A phenylalanine in a loop of the target, a nuclear transport factor 2 family protein from Mycobacterium, gave this binding site an aromatic landmark. The site also took in neighboring strand residues, a helix carrying both charges, and a proline-rich loop near the C-terminus.

The target sequence: MYSRDELVAAHDHFMEVSQAAQHGGDWDDYCDLFTEDAVYVEHFLGVSHGREEIKKWFIPAMSAWPQMRYPLRWRTFDEQGGLVVFGVGNDMPDVDGNGPYSVESWTLLEYAGDNQWSREEDIYNPDTMLKMLGRWCEAAGIEFPVPPEPQT

The starting design, a helical minibinder of 75 residues: SEEAKEDKFPIELLLKMIKKYDPDVMEKVESFIKEHKDYEKVAELAADLKRKSKRYIVRQLLEQVINAARRLAEM

Predicted complex (target, then binder):
């Protein structure tokens, strides 16, 4: 359905907007990369339907972890399905020298053209993620933020 | 040790999270753990509570309680 070159360029743009949001703390432009009727599946936390629901959930969720960084580790493309699948780190700073504090997650994006995405799925091992984040919060002296619940 | 702390931390963290969404489920699991040292039975209770729970996040958190309890039962 889409050429490899178009998917690569669109995903490069997605990652650029994500990087800006990670450092600026403003995820609004990132959320605007989803179509109005997009579906966001966070496999541990639940599902959001539509850009407005995504914004209401995602922005507080990301704001709970302002120090987290998401470096791209690998990616692959399914041109026929218009899909990008990629792995990112979920990296917290090494505040006590006992790091690394990192867990990899996998993301699937479904492309809708025009640098927009109709679907995101995030998946990771929740046990490994919660252990890492719990250990980090203890090291940093921060109370663990309870995640906002997406509408399902 | 850090390893022992890590094993205990997931259950305590999970109960704190469950408390925000469903305090009654949290209290049932916490009370059972305080009264019993049989983590296989803790996993069974969490599985039963998961089947009865309607909220997705509570079901997911109870799944993590099941996993943690099974690891503790193997120790």
């Amino acid at each position: 359905m889409y050429s490899r070159d178009e998917l690569v360029a669109a995903h490069d743009h997605f990652m650029e907007v994500s990087q800006a949001a990670q450092h600026g703390g403003d995820w609004d432009d990132y959320c605007d990369l989803f179509t109005e009727d997009a579906v966001y599946v966070e496999h541990f936390l639940g599902v959001s339907h539509g850009r407005e629901e995504i914004k209401k959930w995602f922005i507080p969720a990301m704001s709970a972890w302002p120090q987290m960084r998401y470096p791209l580790r690998w990616r692959t493309f399914d041109e026929q399905g218009g899909l990008v699948v990629f792995g990112v780190g979920n990296d917290m700073p090494d505040v006590d020298g006992n790091g690394p504090y990192s867990v990899e997650s996998w993301t699937l994006l479904e492309y809708a053209g025009d640098n927009q995405w109709s679907r995101e799925e995030d998946i990771y091992n929740p046990d490994t993620m919660l252990k890492m984040l719990g250990r980090w919060c203890e090291a940093a002296g921060i109370e663990f933020p309870v995640p906002p619940e997406p509408q399902t | 040790s850090e390893e022992a702390k890590e094993d205990k931390f997931p259950i305590e963290l999970l109960l704190k999270m469950i408390k925000k969404y469903d305090p009654d489920v949290m209290e049932k699991v916490e009370s059972f753990i305080k009264e019993h040292k049989d983590y296989e039975k803790v996993a069974e209770l969490a599985a039963d509570l998961k089947r009865k729970s309607k909220r997705y996040i509570v079901r997911q958190l109870l799944e993590q309680v099941i996993n943690a309890a099974r690891r503790l039962a193997e120790m």

All structures and outcomes here were computed rather than measured, so real binding may differ.

At the start, the binder's first helix lay against the target's helix and proline-rich loop, while its fourth helix reached the stretch around target F44. Each variant was made from the best design so far and compared with it.

With E6→D/A46→S/Q60→G present, the binder's hold on the target was predicted to loosen greatly. Binder Q60 had hydrogen-bonded to the backbone of target H43 and rested against F44, whereas binder E6 only grazed target K131 and binder A46 made no lasting contact. The variant could not be placed reliably on the target. Losing the glutamine was a plausible cause, though the three mutations were not separated.

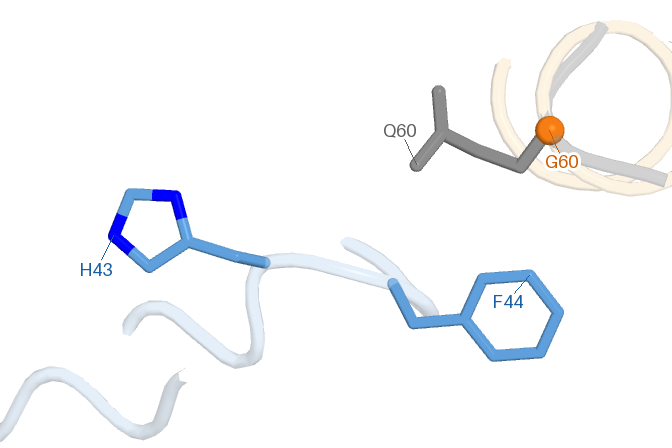
Q60→G near target H43 and F44, with the variant laid onto the earlier pose, the old side chain gray, the new one orange and target residues blue. In every panel, a dashed line is a polar contact in that particular model; the description keeps to bonds found in a majority of the models.

Predicted binding after F9→M improved, and the mutation was carried forward. Both side chains, on the first helix, lay against target G134. Glycine leaves a shallow spot on a helix, which flexible methionine may have fitted better than a rigid ring. Nearby, binder E6 gained contact with target R135, and binder P10 with target D127 and L130, although binder Y56 lost a hydrogen bond.

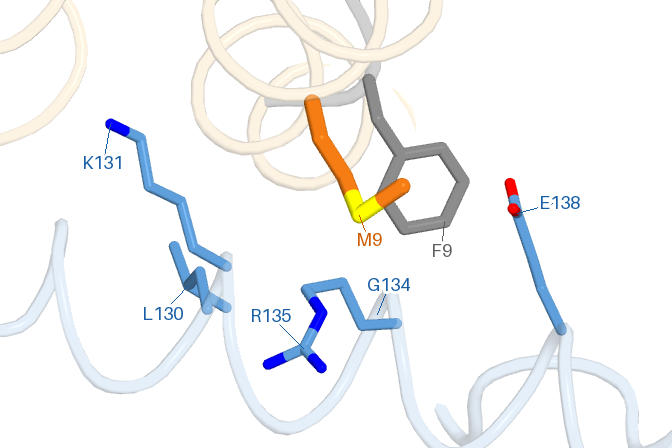
F9→M beside target G134, with L130, K131, R135 and E138.

For K16→A, the computed result was a loss relative to the best design so far. This first-helix lysine had formed a salt bridge with target E143 and a hydrogen bond to the backbone of target F144. Alanine has neither the reach nor the charged amine for those jobs, and it made no consistent contact.

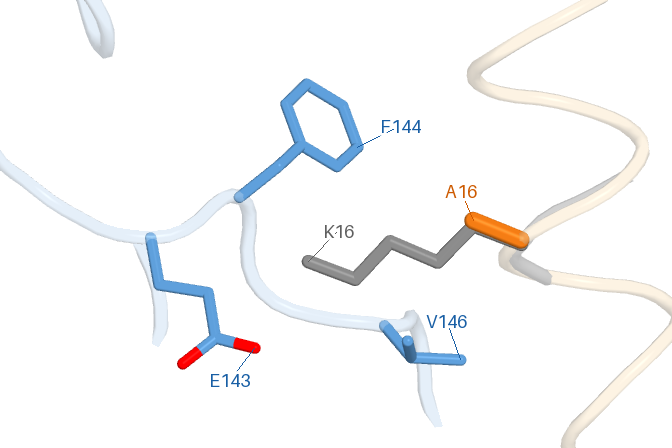
K16→A with target E143, F144 and V146.

Modeling suggested that, upon Y56→Q, the binder gained affinity, and this became the best design so far. The tyrosine, on the fourth helix, had leaned on target G46. Glutamine kept that contact, reached target T152 and hydrogen-bonded to the backbone of target V47, while binder Q60 settled against target L45 and G46. A slim amide probably suited the accessible backbone here better than a bulky ring.

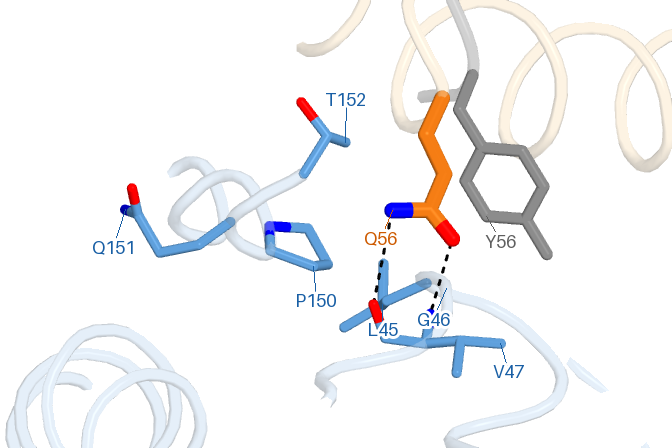
Y56→Q with target L45, G46, V47 and T152.

Q60→G on its own sent predicted binding down. The glutamine had hydrogen-bonded to the backbones of target H43 and F44 and lain against L45 and G46, but glycine only brushed F44. This isolated a cost of removing the side chain, and glycine's tendency to destabilize helices may have added to it.

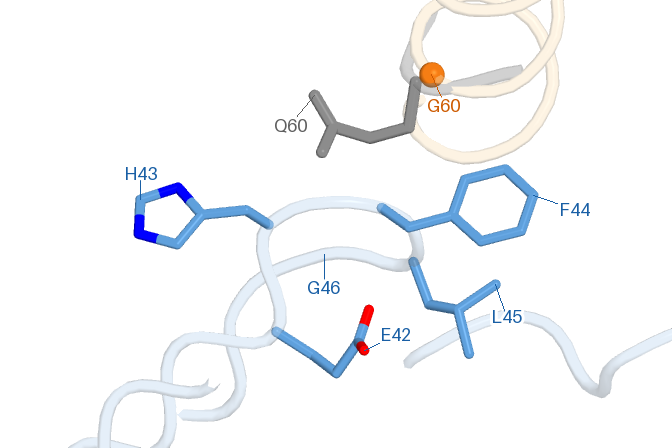
Q60→G opposite target E42 through G46.

The M17→Y variant was predicted to bind far less tightly than the best design so far. From the first helix, methionine had nestled among target F144, V146 and P147. Tyrosine reached target L45 and L130 but gave up P147, and binder Q60 lost its hydrogen bond to target F44. The stiff ring may have shifted the way both helices sat.

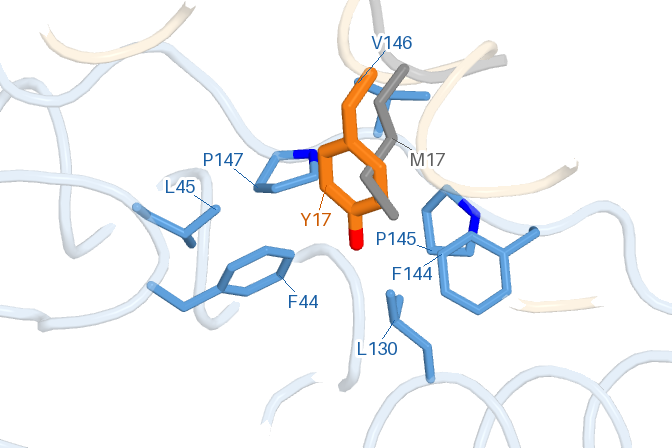
M17→Y among target L45, L130, F144, V146 and P147.

With K34→E/Q60→G/R70→K in place, the binder's grip was expected to loosen. Binder positions 34 and 70 had no regular partner on the target before or after, while glycine at 60 again forfeited the backbone hydrogen bonds. The setback resembled that of Q60→G alone, so the other mutations offered no evident rescue.

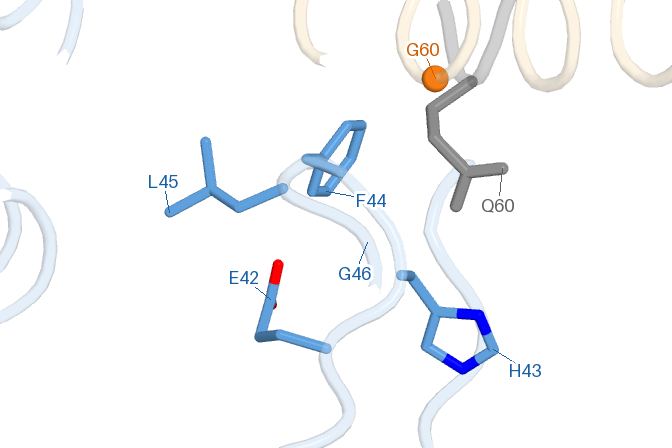
Q60→G from the triple variant, with target H43, F44, L45 and G46.

Modeled binding after M17→W deteriorated sharply. Tryptophan kept methionine's partners, added target F44 and L45, and hydrogen-bonded to the backbone of target P145. Elsewhere, however, binder R55 and Q56 lost their packing against target E149 and T152, and binder Q60 lost its bond to target F44. As with tyrosine, a large ring seemed to gain local contacts at the expense of the wider fit.

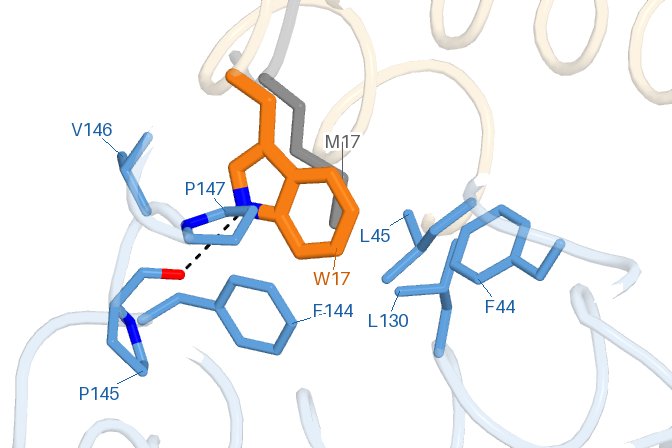
M17→W with target F44, L45 and F144 through P147.

For Q60→D, the prediction was a large loss of binding. Aspartate only skimmed target L45 and G46, and the hydrogen bonds to target H43 and F44 disappeared. It is shorter than glutamine and, when charged, cannot donate a hydrogen bond to a backbone carbonyl. Together with glycine, it suggested that this position needed both reach and the right polar group.

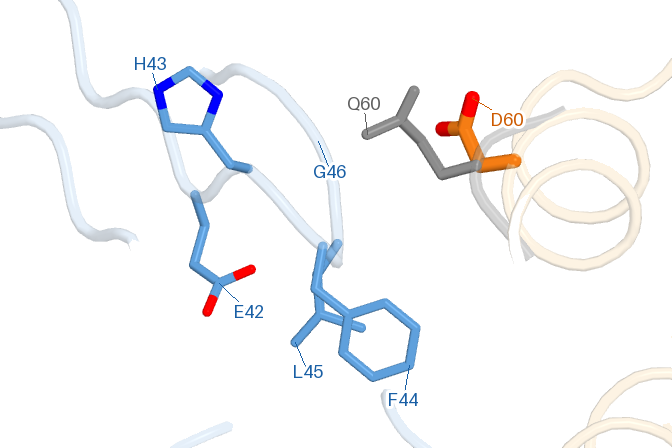
Q60→D facing target E42 through G46.

Modeling indicated that Q64→M cost the binder much of its affinity. This fourth-helix glutamine had rested on target F44 and P126. Methionine kept F44 but traded P126 for D127 and L130. Some new packing appeared elsewhere, yet binder D7 lost its salt bridge to target K131 and binder M9 left target G134. The greasier side chain may have drawn the binder into a less favorable position.

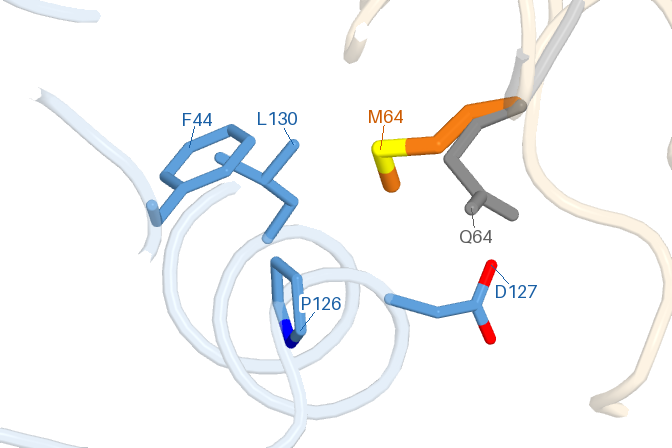
Q64→M with target F44, P126, D127 and L130, the old binder laid onto the new pose.

M17→H brought computed binding down. Histidine touched target F44, F144 and V146 but not P147, and the bond between binder Q60 and target F44 was again lost. The penalty was smaller than with tyrosine or tryptophan, consistent with a space that preferred a flexible, nonpolar chain and tolerated large rings least.

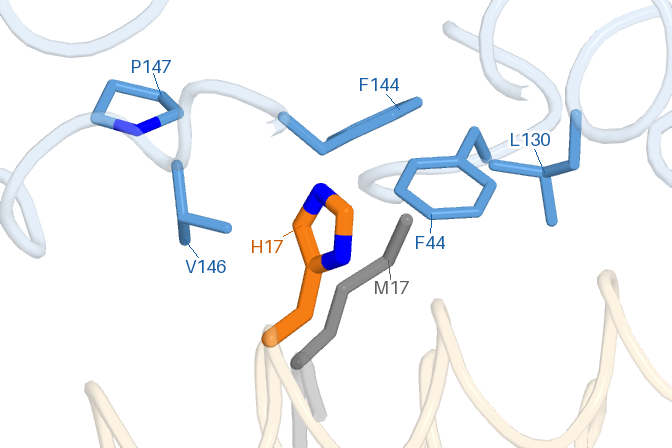
M17→H among target F44, L130, F144, V146 and P147.

The I57→Q variant was expected to bind much more weakly. Isoleucine, on the fourth helix, had pressed against target E149, whereas glutamine made only glancing contact with E149 and P150. Binder M17 also slipped off target P147. A compact, branched hydrophobic side chain probably supported this end of the target's loop better than a mobile polar one.

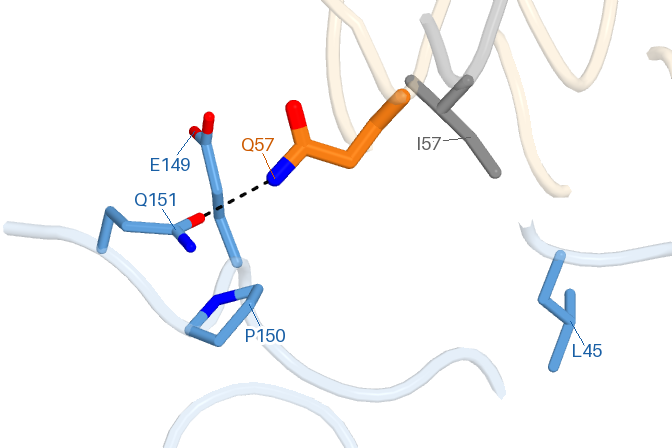
I57→Q near target L45, E149, P150 and Q151.

Given E6→K/Y21→W/Q60→R, the binder's hold was predicted to weaken severely, and no trustworthy bound arrangement emerged. Binder Y21 had hydrogen-bonded to the backbones of target P147 and E149, and tryptophan lacks its hydroxyl. Lysine at binder position 6 risked repelling target K131, and arginine replaced the amide at binder position 60 with a longer, charged group. Any of these could have contributed.

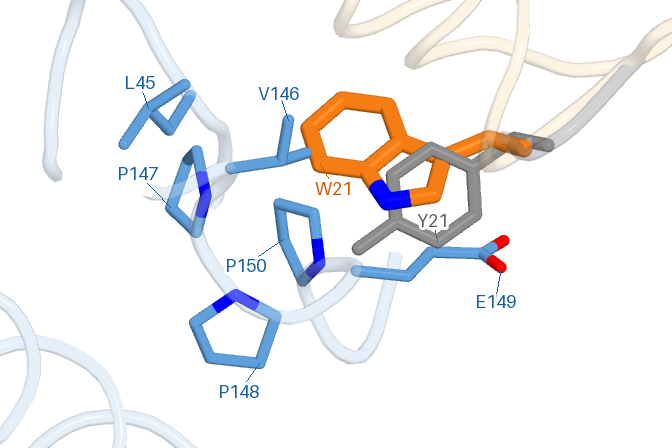
Y21→W with target L45 and V146 through P150.

Predicted binding after P10→Y/L13→Q/L14→A fell steeply. All three original first-helix residues had touched target L130, with binder L13 also meeting target F144 and binder L14 meeting target F44. The variant's placement was too uncertain to assign new contacts. Making one residue bulkier, one polar and one smaller probably disrupted this hydrophobic patch, but no single mutation could be blamed.

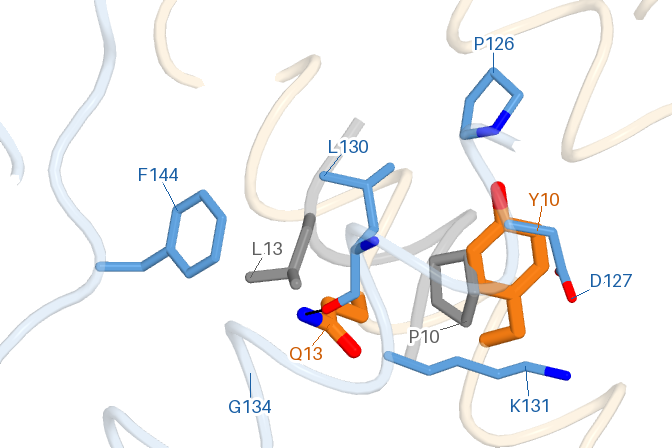
P10→Y and L13→Q with target D127, L130, K131 and F144.

For L14→V/Q56→T/Q60→T, the computed result was a heavy loss. Valine hardly reached target F44 and L130, and neither threonine reproduced the glutamines' hydrogen bonds to the target backbone, although binder T60 still touched target L45. All three replacements are shorter and branch close to the main chain, so lost reach and poorer helix formation were both possible explanations.

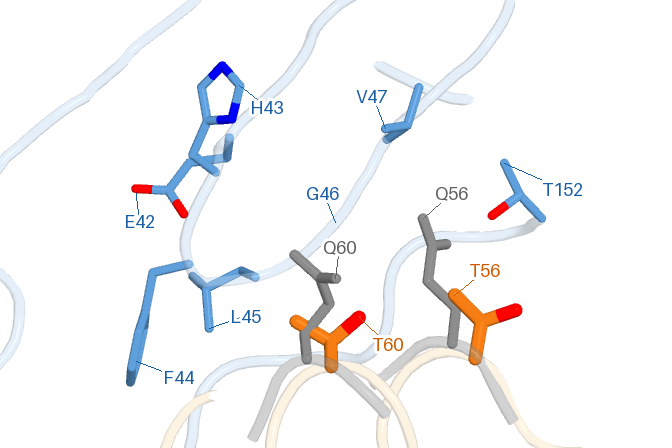
Q60→T and Q56→T with target E42 through V47 and T152.

Modeling suggested that the binder lost affinity upon E6→H. Near the start of the first helix, glutamate had lain against target K131. Histidine instead met target R135 and hydrogen-bonded to it, while binder M17 lost contact with target F144. The local contacts did not clearly explain the decline, though a negative charge may have better suited these two basic neighbors.

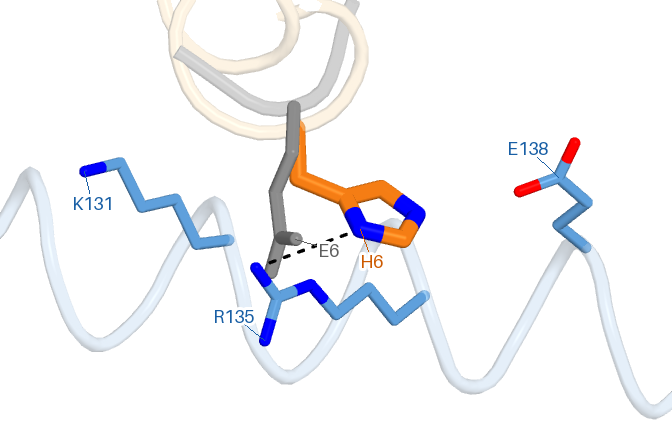
E6→H beside target K131, R135 and E138.

P10→L/E40→A/L61→A moved predicted binding up, and all three mutations were kept. Binder L10 touched the same target residues as the proline had, namely D127, L130 and K131. Binder position 40 stayed out of the interface, and binder A61 largely gave up the leucine's contact with target F44. Binder M9 and K16 gained contacts while binder L13 and L14 lost some. Replacing proline may have steadied the first helix, or the smaller residue at 61 may have let the binder reseat, but the credit could not be divided.

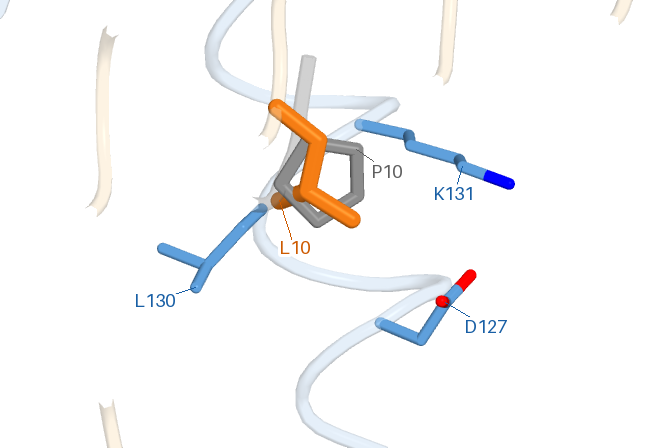
P10→L against target D127, L130 and K131.

The K20→G variant was predicted to bind far less tightly than the best design so far. The first-helix lysine had lain against target V146, presumably through its hydrocarbon stem, and glycine offered no substitute. Binder Y21 picked up contact with V146 but lost its hydrogen bond to the backbone of target E149. Lost packing and a floppier helix may both have mattered.

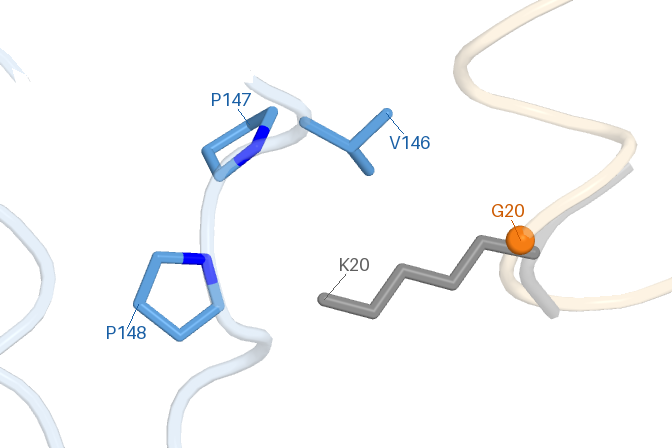
K20→G near target V146, P147 and P148.

The best design overall carried F9→M/P10→L/E40→A/Y56→Q/L61→A. It was predicted to bind far better than the starting design, with a confidently modeled interface.

Its sequence: SEEAKEDKMLIELLLKMIKKYDPDVMEKVESFIKEHKDYAKVAELAADLKRKSKRQIVRQALEQVINAARRLAEM

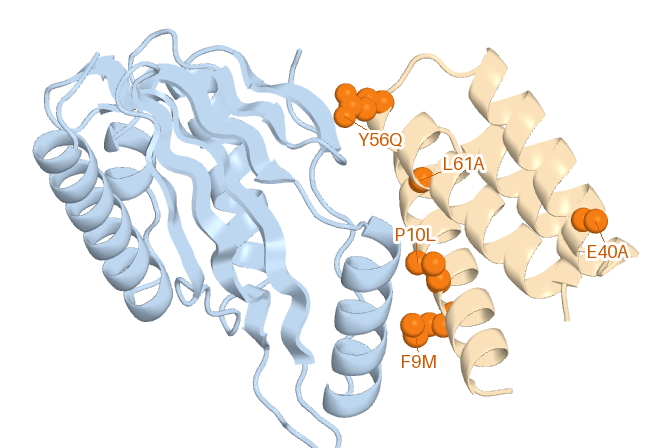
The whole final complex, with the target pale blue, the binder pale orange and the side chains that differ from the start as orange spheres.

Taken together, the predictions favored a binder that met the target's backbone with well-placed polar side chains. On the fourth helix, that meant glutamines at 56 and 60, which in the final design both hydrogen-bonded to target H43, with binder Q56 also bonding to target F44. Beside them, isoleucine was preferred to glutamine at binder position 57, and glutamine to methionine at 64.

Along the target's proline-rich loop, the favored binder residues were a lysine at 16 to pair with target E143, a flexible methionine at 17 for the hydrophobic cluster, and a long side chain at 20 to cover target V146. Binder Y21 added backbone hydrogen bonds, though it was never changed alone. Against the target's helix, the predictions favored glutamate at binder position 6, methionine at 9 and, as part of a triple mutation, leucine at 10.

The changes to avoid, by these predictions, were rings at binder position 17, shorter side chains at 60, and stripping the lysines at 16 or 20. Extra contacts at one position were a poor guide when they came with lost contacts elsewhere in the interface.